# Antibody variants against a two-component system response regulator

The target is a two-component system response regulator from the Terrabacteria group.

Target sequence: MNDPTRGLVHVALVDDHRLFREGLATLLSTVPTMRVVAHAARPSDVLDSPEARAIDVLLLDVELDGPPARTTIAALRRTHPAIAVVILTMHRDAVLQRSLLEAGARDFLTKDTPFQELCARIAAAADPRSSPPSLRSAPPGAARTTLSPREQEVLRLVAAALTNTEIAAELHIAPGTAKRHVFNIFRKLDVSSRIAAVDSARRLGILR

Starting Fv (heavy chain H: and light chain L:, each numbered sequentially): VH: EVTLKESGPALVKPTQTLTLTCTFSGFSSSTIIQELGWIRQPPGKALEWLANIFLNDDKVYNPSLKNRLTISKDTSKNQVVLTMTNMDPVDTATYYCARYDFLLLDVWGQGTMVTVSS VL: DIQMTQSPSSLSASVGDRVTITCLASEDINILLAWYQQKPGKAPKLLIYAASSLQSGVPSRFSGSGSGTDYTLTISSLQPEDFATYYCQQQRKLPETFGGGTKVEIK

Computed backbone of the complex, before any changes:
């Protein structure tokens, strides 16, 4: 089953949820084709060490305090271009997924991904000849998840806690038109609440 | 804190099967050995990796010795067992068990010397 | 399998000397290299992992460097307790192979 002549995949984890991070590191340590090099709450604690150059795959959480994941990926492409970044996030978010893959992430997974599939996706990300499933095809809703400049403007007002009526007044549009923009934004972001929309916008770098 | 001790025969005749036991202690169910390996060293020669066993009972063997090696564990006894068939004088070595902490092979037993001769 | 070639196979040195030991891999191991110290009758002791990272409790006079296929262990000022045999190990591919060792002896 295992090919003992294949290279080992050296994995690092960055996630500020201690129990999840330590549990996943322990599970990955049971995979004979992998070795965990490091895990930490902050990217700098892994990437500024000498052993960072040994990392094949970095599992990166997007809900970290500090710079957006997109910025971290861009920096990694400049300083550690050999590291394949696999995003591991709590929530499905098609717009965030597209944004981070465009920034250079090799793959995008949710934390509820079955462990066997996670291992397969890590191995695929480590192989430069392999095309991870996330990169091979766009999600069915991908064309609808790009926010127009107007939709981004409406979303910023949602984040500022304006009601649909207040948004309409601010943008000089009818209240029904504002409501339609908010509805379309929620559909494009695959969210069902204002709070979820704001959280998604922060992950995308639209909001600070 | 974690200790490992190898046990088994000091002398084995050619063609016999060697059985070695690694007993680990220090401690409790919360101090679980995730990966343990066997490494041997012929007198005056380099170390040679033999096999690893993982917490989930997965196993990996040195391909040059795969048909001769079996590794198993008994968690109720805190033991890992290595069996090596068809022993030959070239297999004379000190046999170590060692624990992996992720990438690090950092805890080793004292080793047990096995001599193979007629 | 990845062949690990250590040099020298032995050396004589005095307390206070700077000692350099090299390890060459038959293919790129991308800093996935460990160094071990072994005294007679004892098990190996991990000194350095990932080519240059010092294991906890190891004196700072030990250092490692290298990349690709070429790696070096340096002892900046040899102490009496450092007379031992030193081994490198690659951790890039299975089987994880060791160098032939370098015996450091008292001059």
């Amino acid at each position: 089953m295992n090919d003992p002549t294949r290279g080992l995949v050296h994995v690092a984890l960055v996630d500020d949820h201690r129990l999840f991070r330590e549990g996943l590191a322990t599970l990955l340590s049971t995979v004979p084709t992998m070795r965990v090099v490091a895990h930490a709450a902050r990217p700098s604690d892994v990437l500024d060490s000498p052993e960072a150059r040994a990392i094949d795959v970095l599992l990166l959480d997007v809900e970290l305090d500090g710079p957006p994941a997109r910025t971290t990926i861009a920096a990694l492409r400049r300083t550690h271009p050999a590291i394949a970044v696999v995003i591991l996030t709590m929530h499905r978010d098609a717009v965030l997924q597209r944004s981070l893959l465009e920034a250079g992430a090799r793959d995008f997974l949710t934390k509820d991904t079955p462990f066997q599939e996670l291992c397969a996706r890590i191995a695929a990300a480590a192989d430069p000849r392999s095309s991870p499933p996330s990169l091979r095809s766009a999600p069915p809703g991908a064309a609808r998840t790009t926010l127009s400049p107007r939709e981004q403007e409406v979303l910023r007002l949602v984040a500022a806690a304006l009601t649909n009526t207040e948004i309409a007044a601010e943008l000089h549009i009818a209240p029904g038109t504002a409501k339609r923009h908010v509805f379309n934004i929620f559909r494009k972001l695959d969210v069902s609440s204002r709070i979820a929309a704001v959280d998604s916008a922060r992950r995308l770098g639209i909001l600070r | 804190e974690v200790t490992l001790k190898e046990s088994g025969p000091a002398l084995v005749k050619p063609t016999q099967t060697l059985t070695l036991t690694c007993t680990f202690s220090g401690f409790s169910s919360s101090t679980i050995i995730q990966e343990l390996g066997w490494i041997r060293q012929p007198p005056g020669k380099a170390l040679e990796w033999l096999a690893n066993i993982f917490l989930n009972d997965d196993k990996v063997y040195n391909p040059s010795l795969k048909n001769r090696l079996t590794i198993s564990k008994d968690t109720s006894k805190n033991q890992v067992v290595l069996t090596m068939t068809n022993m030959d004088p070239v297999d004379t070595a000190t046999y170590y068990c060692a624990r992996y902490d992720f990438l690090l092979l950092d805890v080793w037993g004292q080793g047990t010397m096995v001599t193979v001769s007629s | 399998d990845i062949q690990m070639t250590q040099s020298p196979s032995s050396l004589s040195a005095s307390v206070g000397d700077r000692v350099t030991i090299t390890c060459l891999a038959s293919e790129d191991i991308n800093i996935l290299l460990a160094w071990y110290q072994q005294k007679p009758g004892k098990a190996p002791k991990l000194l350095i992992y990932a080519a240059s990272s010092l294991q906890s409790g190891v004196p700072s006079r030990f250092s490692g460097s290298g990349s690709g296929t070429d790696y070096t262990l340096t002892i900046s000022s040899l102490q009496p307790e450092d007379f031992a045999t030193y081994y490198c190990q690659q951790q890039r591919k299975l089987p994880e192979t060791f160098g032939g060792g370098t015996k450091v002896e008292i001059k």

Every structure and outcome here is a computed prediction, not a laboratory measurement.

## Contacts of CDR-H2, CDR-H3 and CDR-L2

Round 1. H:N56 rests against target T30. Where does N to D at position H:56 land relative to the starting design?

Result: Far below it in predicted binding. No reliable bound arrangement emerges, perhaps because a negative charge is costly to shield from water beside T30.

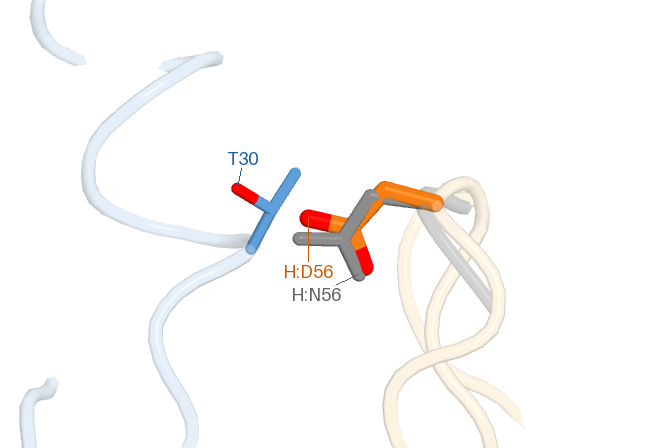
N to D at position H:56 near target T30, overlaid on the earlier pose, with the old side chain gray, the new one orange and the target blue. In every panel, a dashed line is a polar contact in that particular model; the text follows the consensus of the predictions, so the two can differ.

Round 2. H:L103 only grazes target H10 and V36. Does L to Y at position H:103 enhance predicted affinity over the start?

Result: Yes, enhanced, and this variant becomes the current lead. The tyrosine lies against target R35 and V37, while H:Y100 loses its contact with R35. The larger ring probably covers surface that leucine cannot reach.

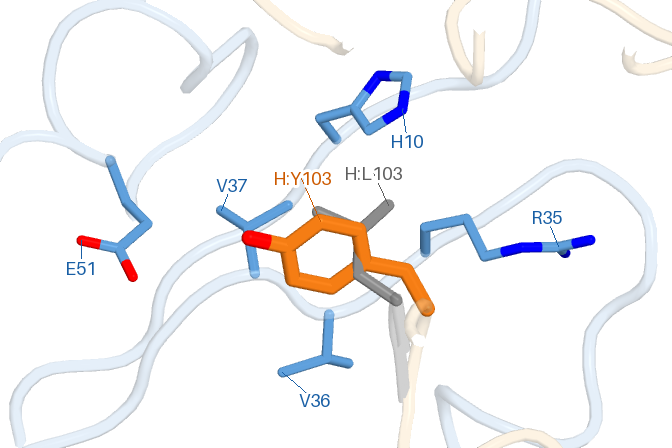
L to Y at position H:103, with target H10, R35, V36, V37 and E51.

Round 3. L:S53 lightly brushes target P50 and E51. Should you prioritize S to Y at position L:53 when choosing binders to make?

Result: No, deprioritize it; predicted binding falls sharply. The complex becomes uncertain, suggesting too little room for a ring beside this target helix.

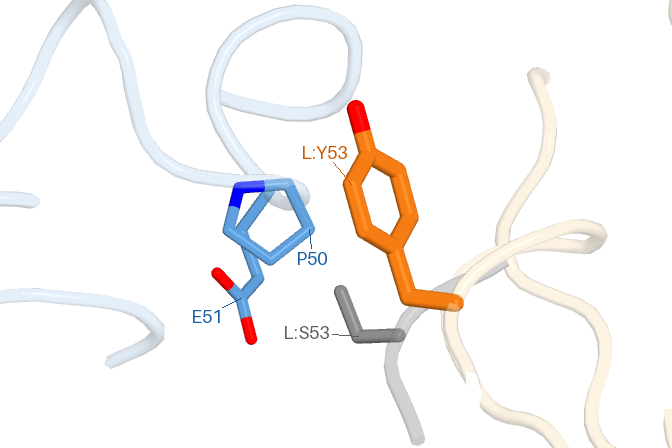
S to Y at position L:53, with target P50 and E51.

Round 4. H:Y103 covers target R35 and V37. Where does Y to A at position H:103 land relative to the current lead?

Result: Far below it in the prediction, with no dependable binding mode. A methyl group presumably cannot supply the ring's packing, and the tyrosine stays.

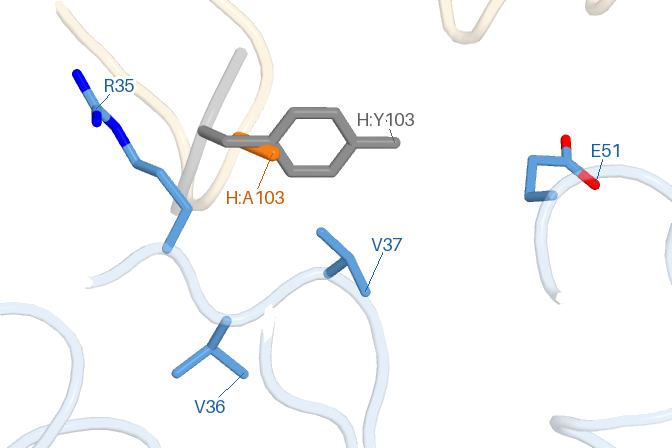
Y to A at position H:103, with target R35, V36, V37 and E51.

## The patch around target L8 and H10

Round 5. H:N52 skims target R35, L:L32 contacts target H10 and A54, and L:L94 meets target L8. Is affinity enhanced by combining N to Q at position H:52, L to Y at position L:32 and L to I at position L:94?

Result: No, predicted affinity is greatly diminished. The antibody cannot be placed reliably. Crowding is plausible, but no single replacement can be blamed.

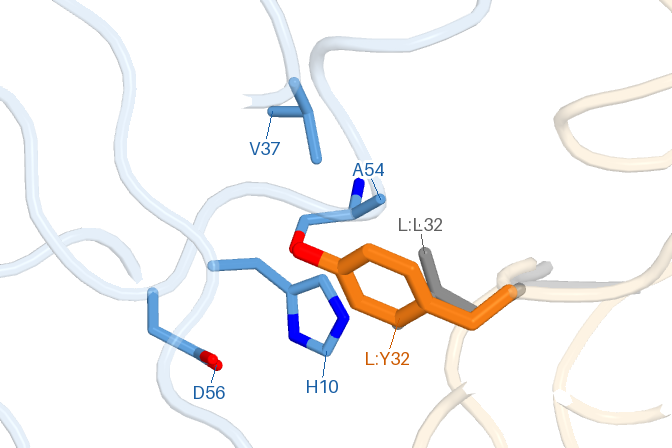
L to Y at position L:32, overlaid on the earlier pose, with target H10, V37, A54 and D56.

Round 6. L:R92 forms a salt bridge with target D56 and hydrogen bonds to target H10 and the L8 backbone. Should you prioritize R to Y at position L:92?

Result: No; predicted binding drops steeply, and the bound geometry is unresolved. The likely reason is that tyrosine lacks arginine's positive charge and spread of hydrogen bond donors.

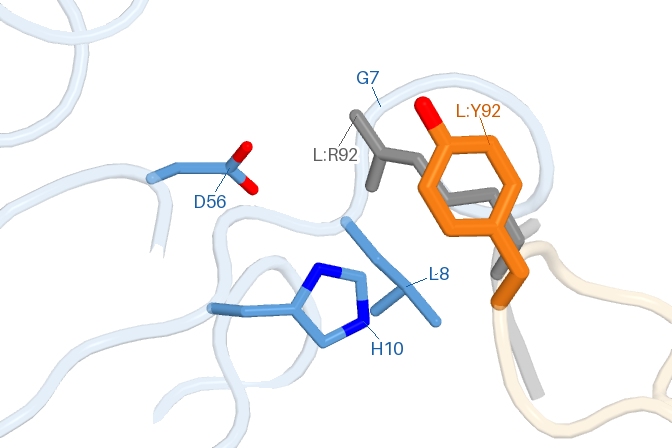
R to Y at position L:92, with target G7, L8, H10 and D56.

## Around target T30, R35 and D56

Round 7. H:F54 sits against target T30 and P32. Where does F to Y at position H:54 land relative to the current lead?

Result: Above it in predicted binding, so H:Y54 joins H:Y103 in the current lead. The ring keeps the same partners, H:Y100 regains target R35, and L:Y49 meets target E51. The hydroxyl shows no hydrogen bond to the target, so local contacts do not explain the gain.

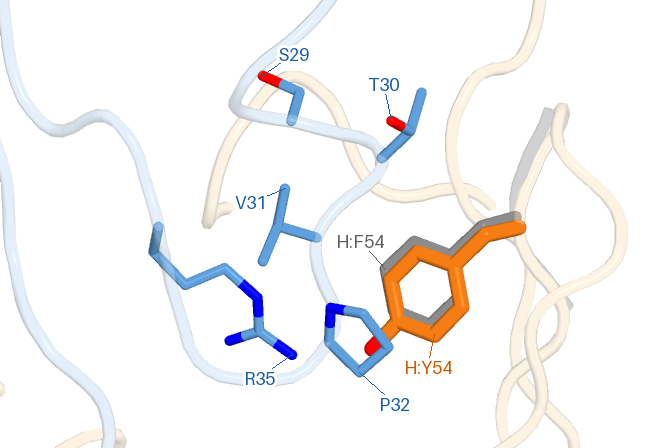
F to Y at position H:54, with target S29, T30, V31, P32 and R35.

Round 8. L:N30 hydrogen bonds to the backbone of target R53. Does N to K at position L:30 enhance affinity?

Result: No, predicted affinity is comparable, and the current lead stays. Lysine forms a salt bridge with target D56 instead, while L:Y49 leaves target E51 and L:R92 loses its hydrogen bond to target H10. Gains and losses may cancel.

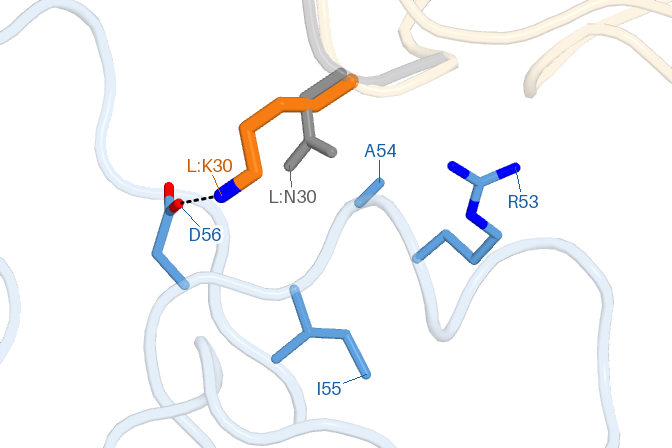
N to K at position L:30, with target R53, A54, I55 and D56.

Round 9. H:N56 still touches target T30, now with H:Y54 nearby. Should you prioritize N to D at position H:56 in this setting?

Result: No; predicted binding again falls sharply, with no trustworthy placement. Since aspartate resembles asparagine in size, the added charge or lost amide donor is the likely problem.

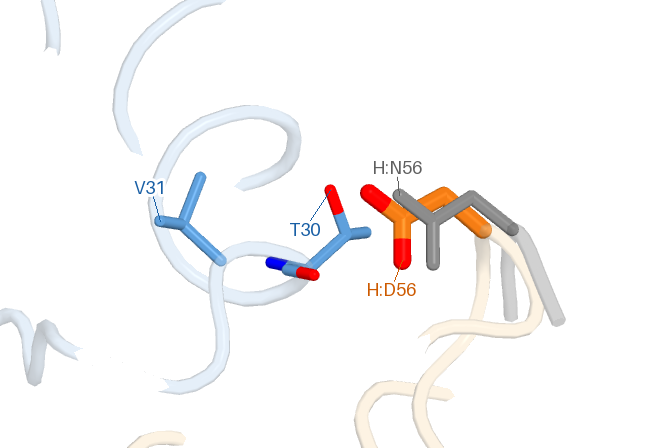
N to D at position H:56, overlaid on the earlier pose, with target T30 and V31.

Round 10. H:Y100 leans on target R35. Where does Y to E at position H:100 land?

Result: Far below the current lead, with no convincing predicted complex. R35 already pairs with H:E35 and L:E96, so another glutamate may crowd like charges together while removing the ring's packing.

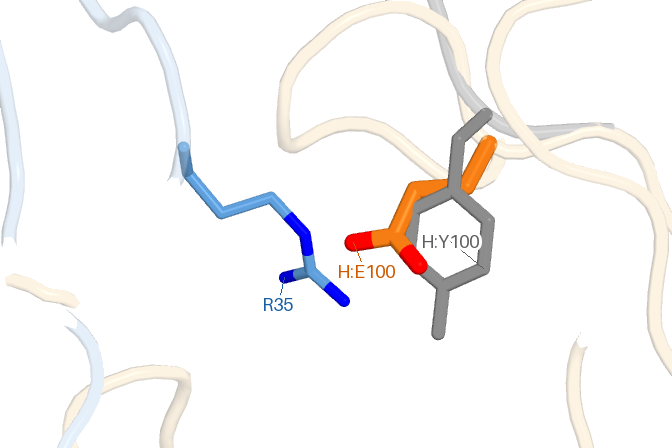
Y to E at position H:100, overlaid on the earlier pose, with target R35.

Round 11. L:R92 pairs with target D56 and hydrogen bonds to target H10 and the L8 backbone, partly through its own backbone. Does R to L at position L:92 enhance affinity?

Result: No, modelled affinity is much diminished, and the binding mode is unclear. Leucine, like tyrosine, is uncharged, which again suggests that arginine's polar network matters.

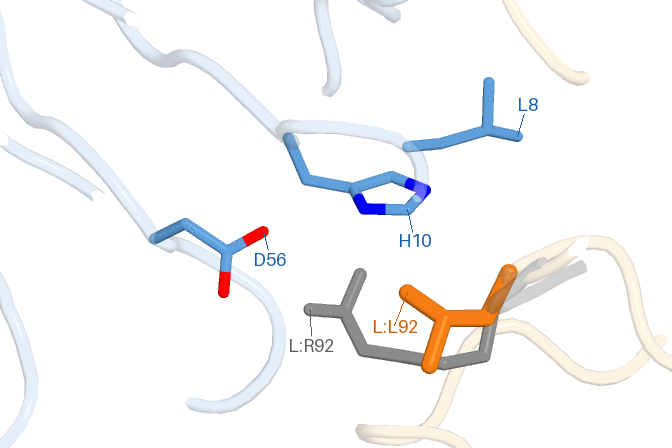
R to L at position L:92, overlaid on the earlier pose, with target L8, H10 and D56.

## The light chain loops and their heavy chain neighbors

Round 12. L:N30 bonds to the backbone of target R53, L:I31 contacts target R53 and A54, and L:S53 grazes target P50 and E51. Should you prioritize combining N to R at position L:30, I to S at position L:31 and S to N at position L:53?

Result: No; predicted binding falls, despite new contacts with the target. L:R30 touches A54 and pairs with D56, L:S31 hydrogen bonds to R53, and L:N53 meets P50 and hydrogen bonds to E51. H:L55 also reaches T30, and H:Y103 bonds to E51. However, L:Y49 leaves E51, and L:R92 loses its hold on the target L8 backbone. These losses, with that of isoleucine's packing, may outweigh the added polar contacts.

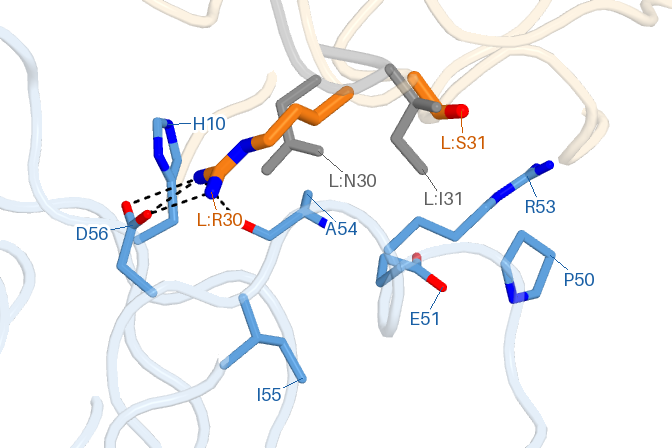
N to R at position L:30 and I to S at position L:31, with target residues including E51, R53, A54 and D56.

Round 13. H:N56 touches target T30, H:D101 has no stable target partner, and H:F102 lies against target A25, V36 and H39. Where does the combination of N to H at position H:56, D to E at position H:101 and F to Y at position H:102 land?

Result: Above the current lead in predicted binding, and all three replacements carry forward. On the target, H:H56 keeps T30, while H:Y102 keeps A25 and V36 and hydrogen bonds to H39. H:E101 still has no steady contact. Elsewhere, H:L55 gains target T30, H:V60 gains P4 and L:I31 gains E51, while L:Y49 loses E51 and L:R92 its bond to H10. The new hydroxyl plausibly helps, but its effect is not isolated.

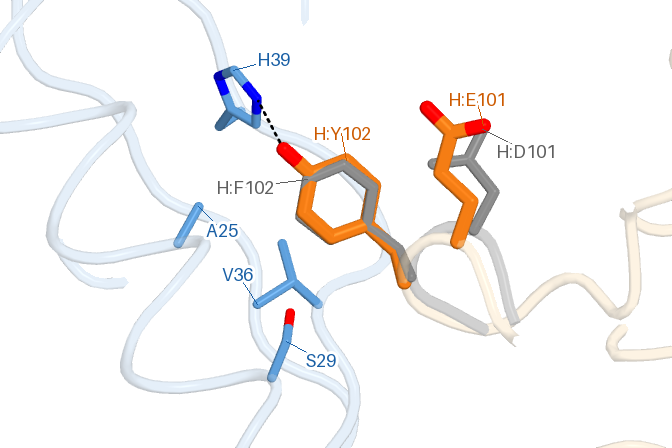
F to Y at position H:102 and D to E at position H:101, with target A25, S29, V36 and H39.

Round 14. H:H56 contacts target T30, L:N30 now only skims target R53, A54 and D56, and L:K93 rests on target G7. Is affinity enhanced by H to N at position H:56, N to I at position L:30 and K to S at position L:93 together?

Result: No, predicted affinity is greatly diminished, and no reliable arrangement remains. Earlier leads tolerate H:N56, which casts suspicion on the light chain replacements without settling the cause.

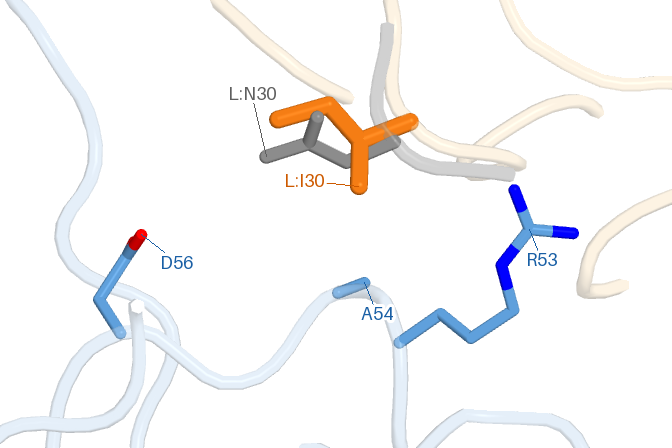
N to I at position L:30, with target R53, A54 and D56.

Round 15. H:Y54 covers target T30, V31 and P32, L:L94 contacts target P4 and L8, and L:P95 brushes P4. Should you prioritize combining Y to D at position H:54, L to W at position L:94 and P to T at position L:95?

Result: No; predicted binding falls steeply, leaving the complex ill defined. Lost ring packing, tryptophan's bulk or a loop loosened without proline could each contribute.

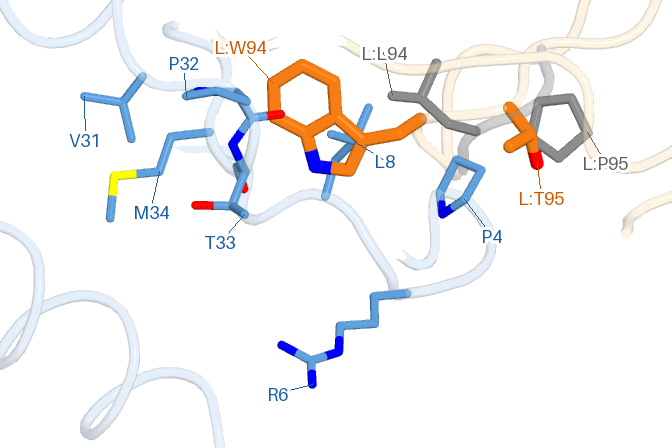
L to W at position L:94 and P to T at position L:95, overlaid on the earlier pose, with target residues including P4, L8, V31 and P32.

## The whole interface

The best design comes from round 13 and is predicted to bind far better than the start. It carries H:Y54, H:H56, H:E101, H:Y102 and H:Y103.

Final sequence: VH: EVTLKESGPALVKPTQTLTLTCTFSGFSSSTIIQELGWIRQPPGKALEWLANIYLHDDKVYNPSLKNRLTISKDTSKNQVVLTMTNMDPVDTATYYCARYEYYLLDVWGQGTMVTVSS VL: DIQMTQSPSSLSASVGDRVTITCLASEDINILLAWYQQKPGKAPKLLIYAASSLQSGVPSRFSGSGSGTDYTLTISSLQPEDFATYYCQQQRKLPETFGGGTKVEIK

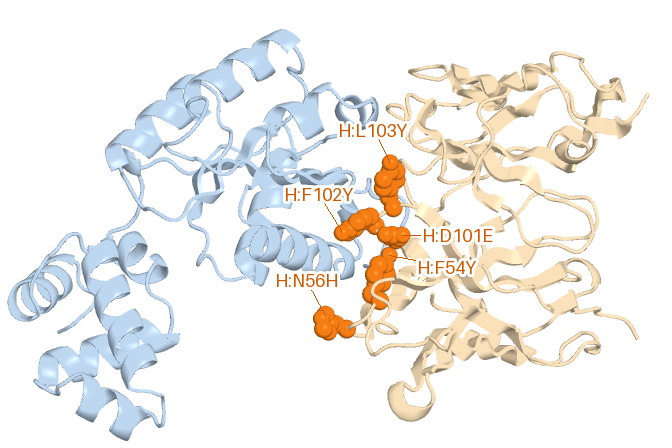
The final complex, with the target pale blue, the binder pale orange and side chains that differ from the start as orange spheres.

The predictions favor an aromatic heavy chain surface: H:Y54 over target T30 to P32, H:Y103 on target R35 and V37, and H:Y100 against R35, which also pairs with the acidic H:E35 and L:E96. H:Y102, bonded to target H39, is favored as part of a set with H:H56 and H:E101.

On the light chain, they favor arginine at L:92 for target D56 and the L8 backbone, and a small residue at L:53. The aliphatic L:I31, L:L32 and L:L94 also seem worth keeping, though that evidence comes from combined replacements.

They disfavor aspartate at H:56, glutamate at H:100, alanine at H:103, and tyrosine at L:53, as well as tyrosine or leucine at L:92. An added salt bridge from L:30 brings no predicted gain in the variants that form it, so judge each new contact alongside those that disappear.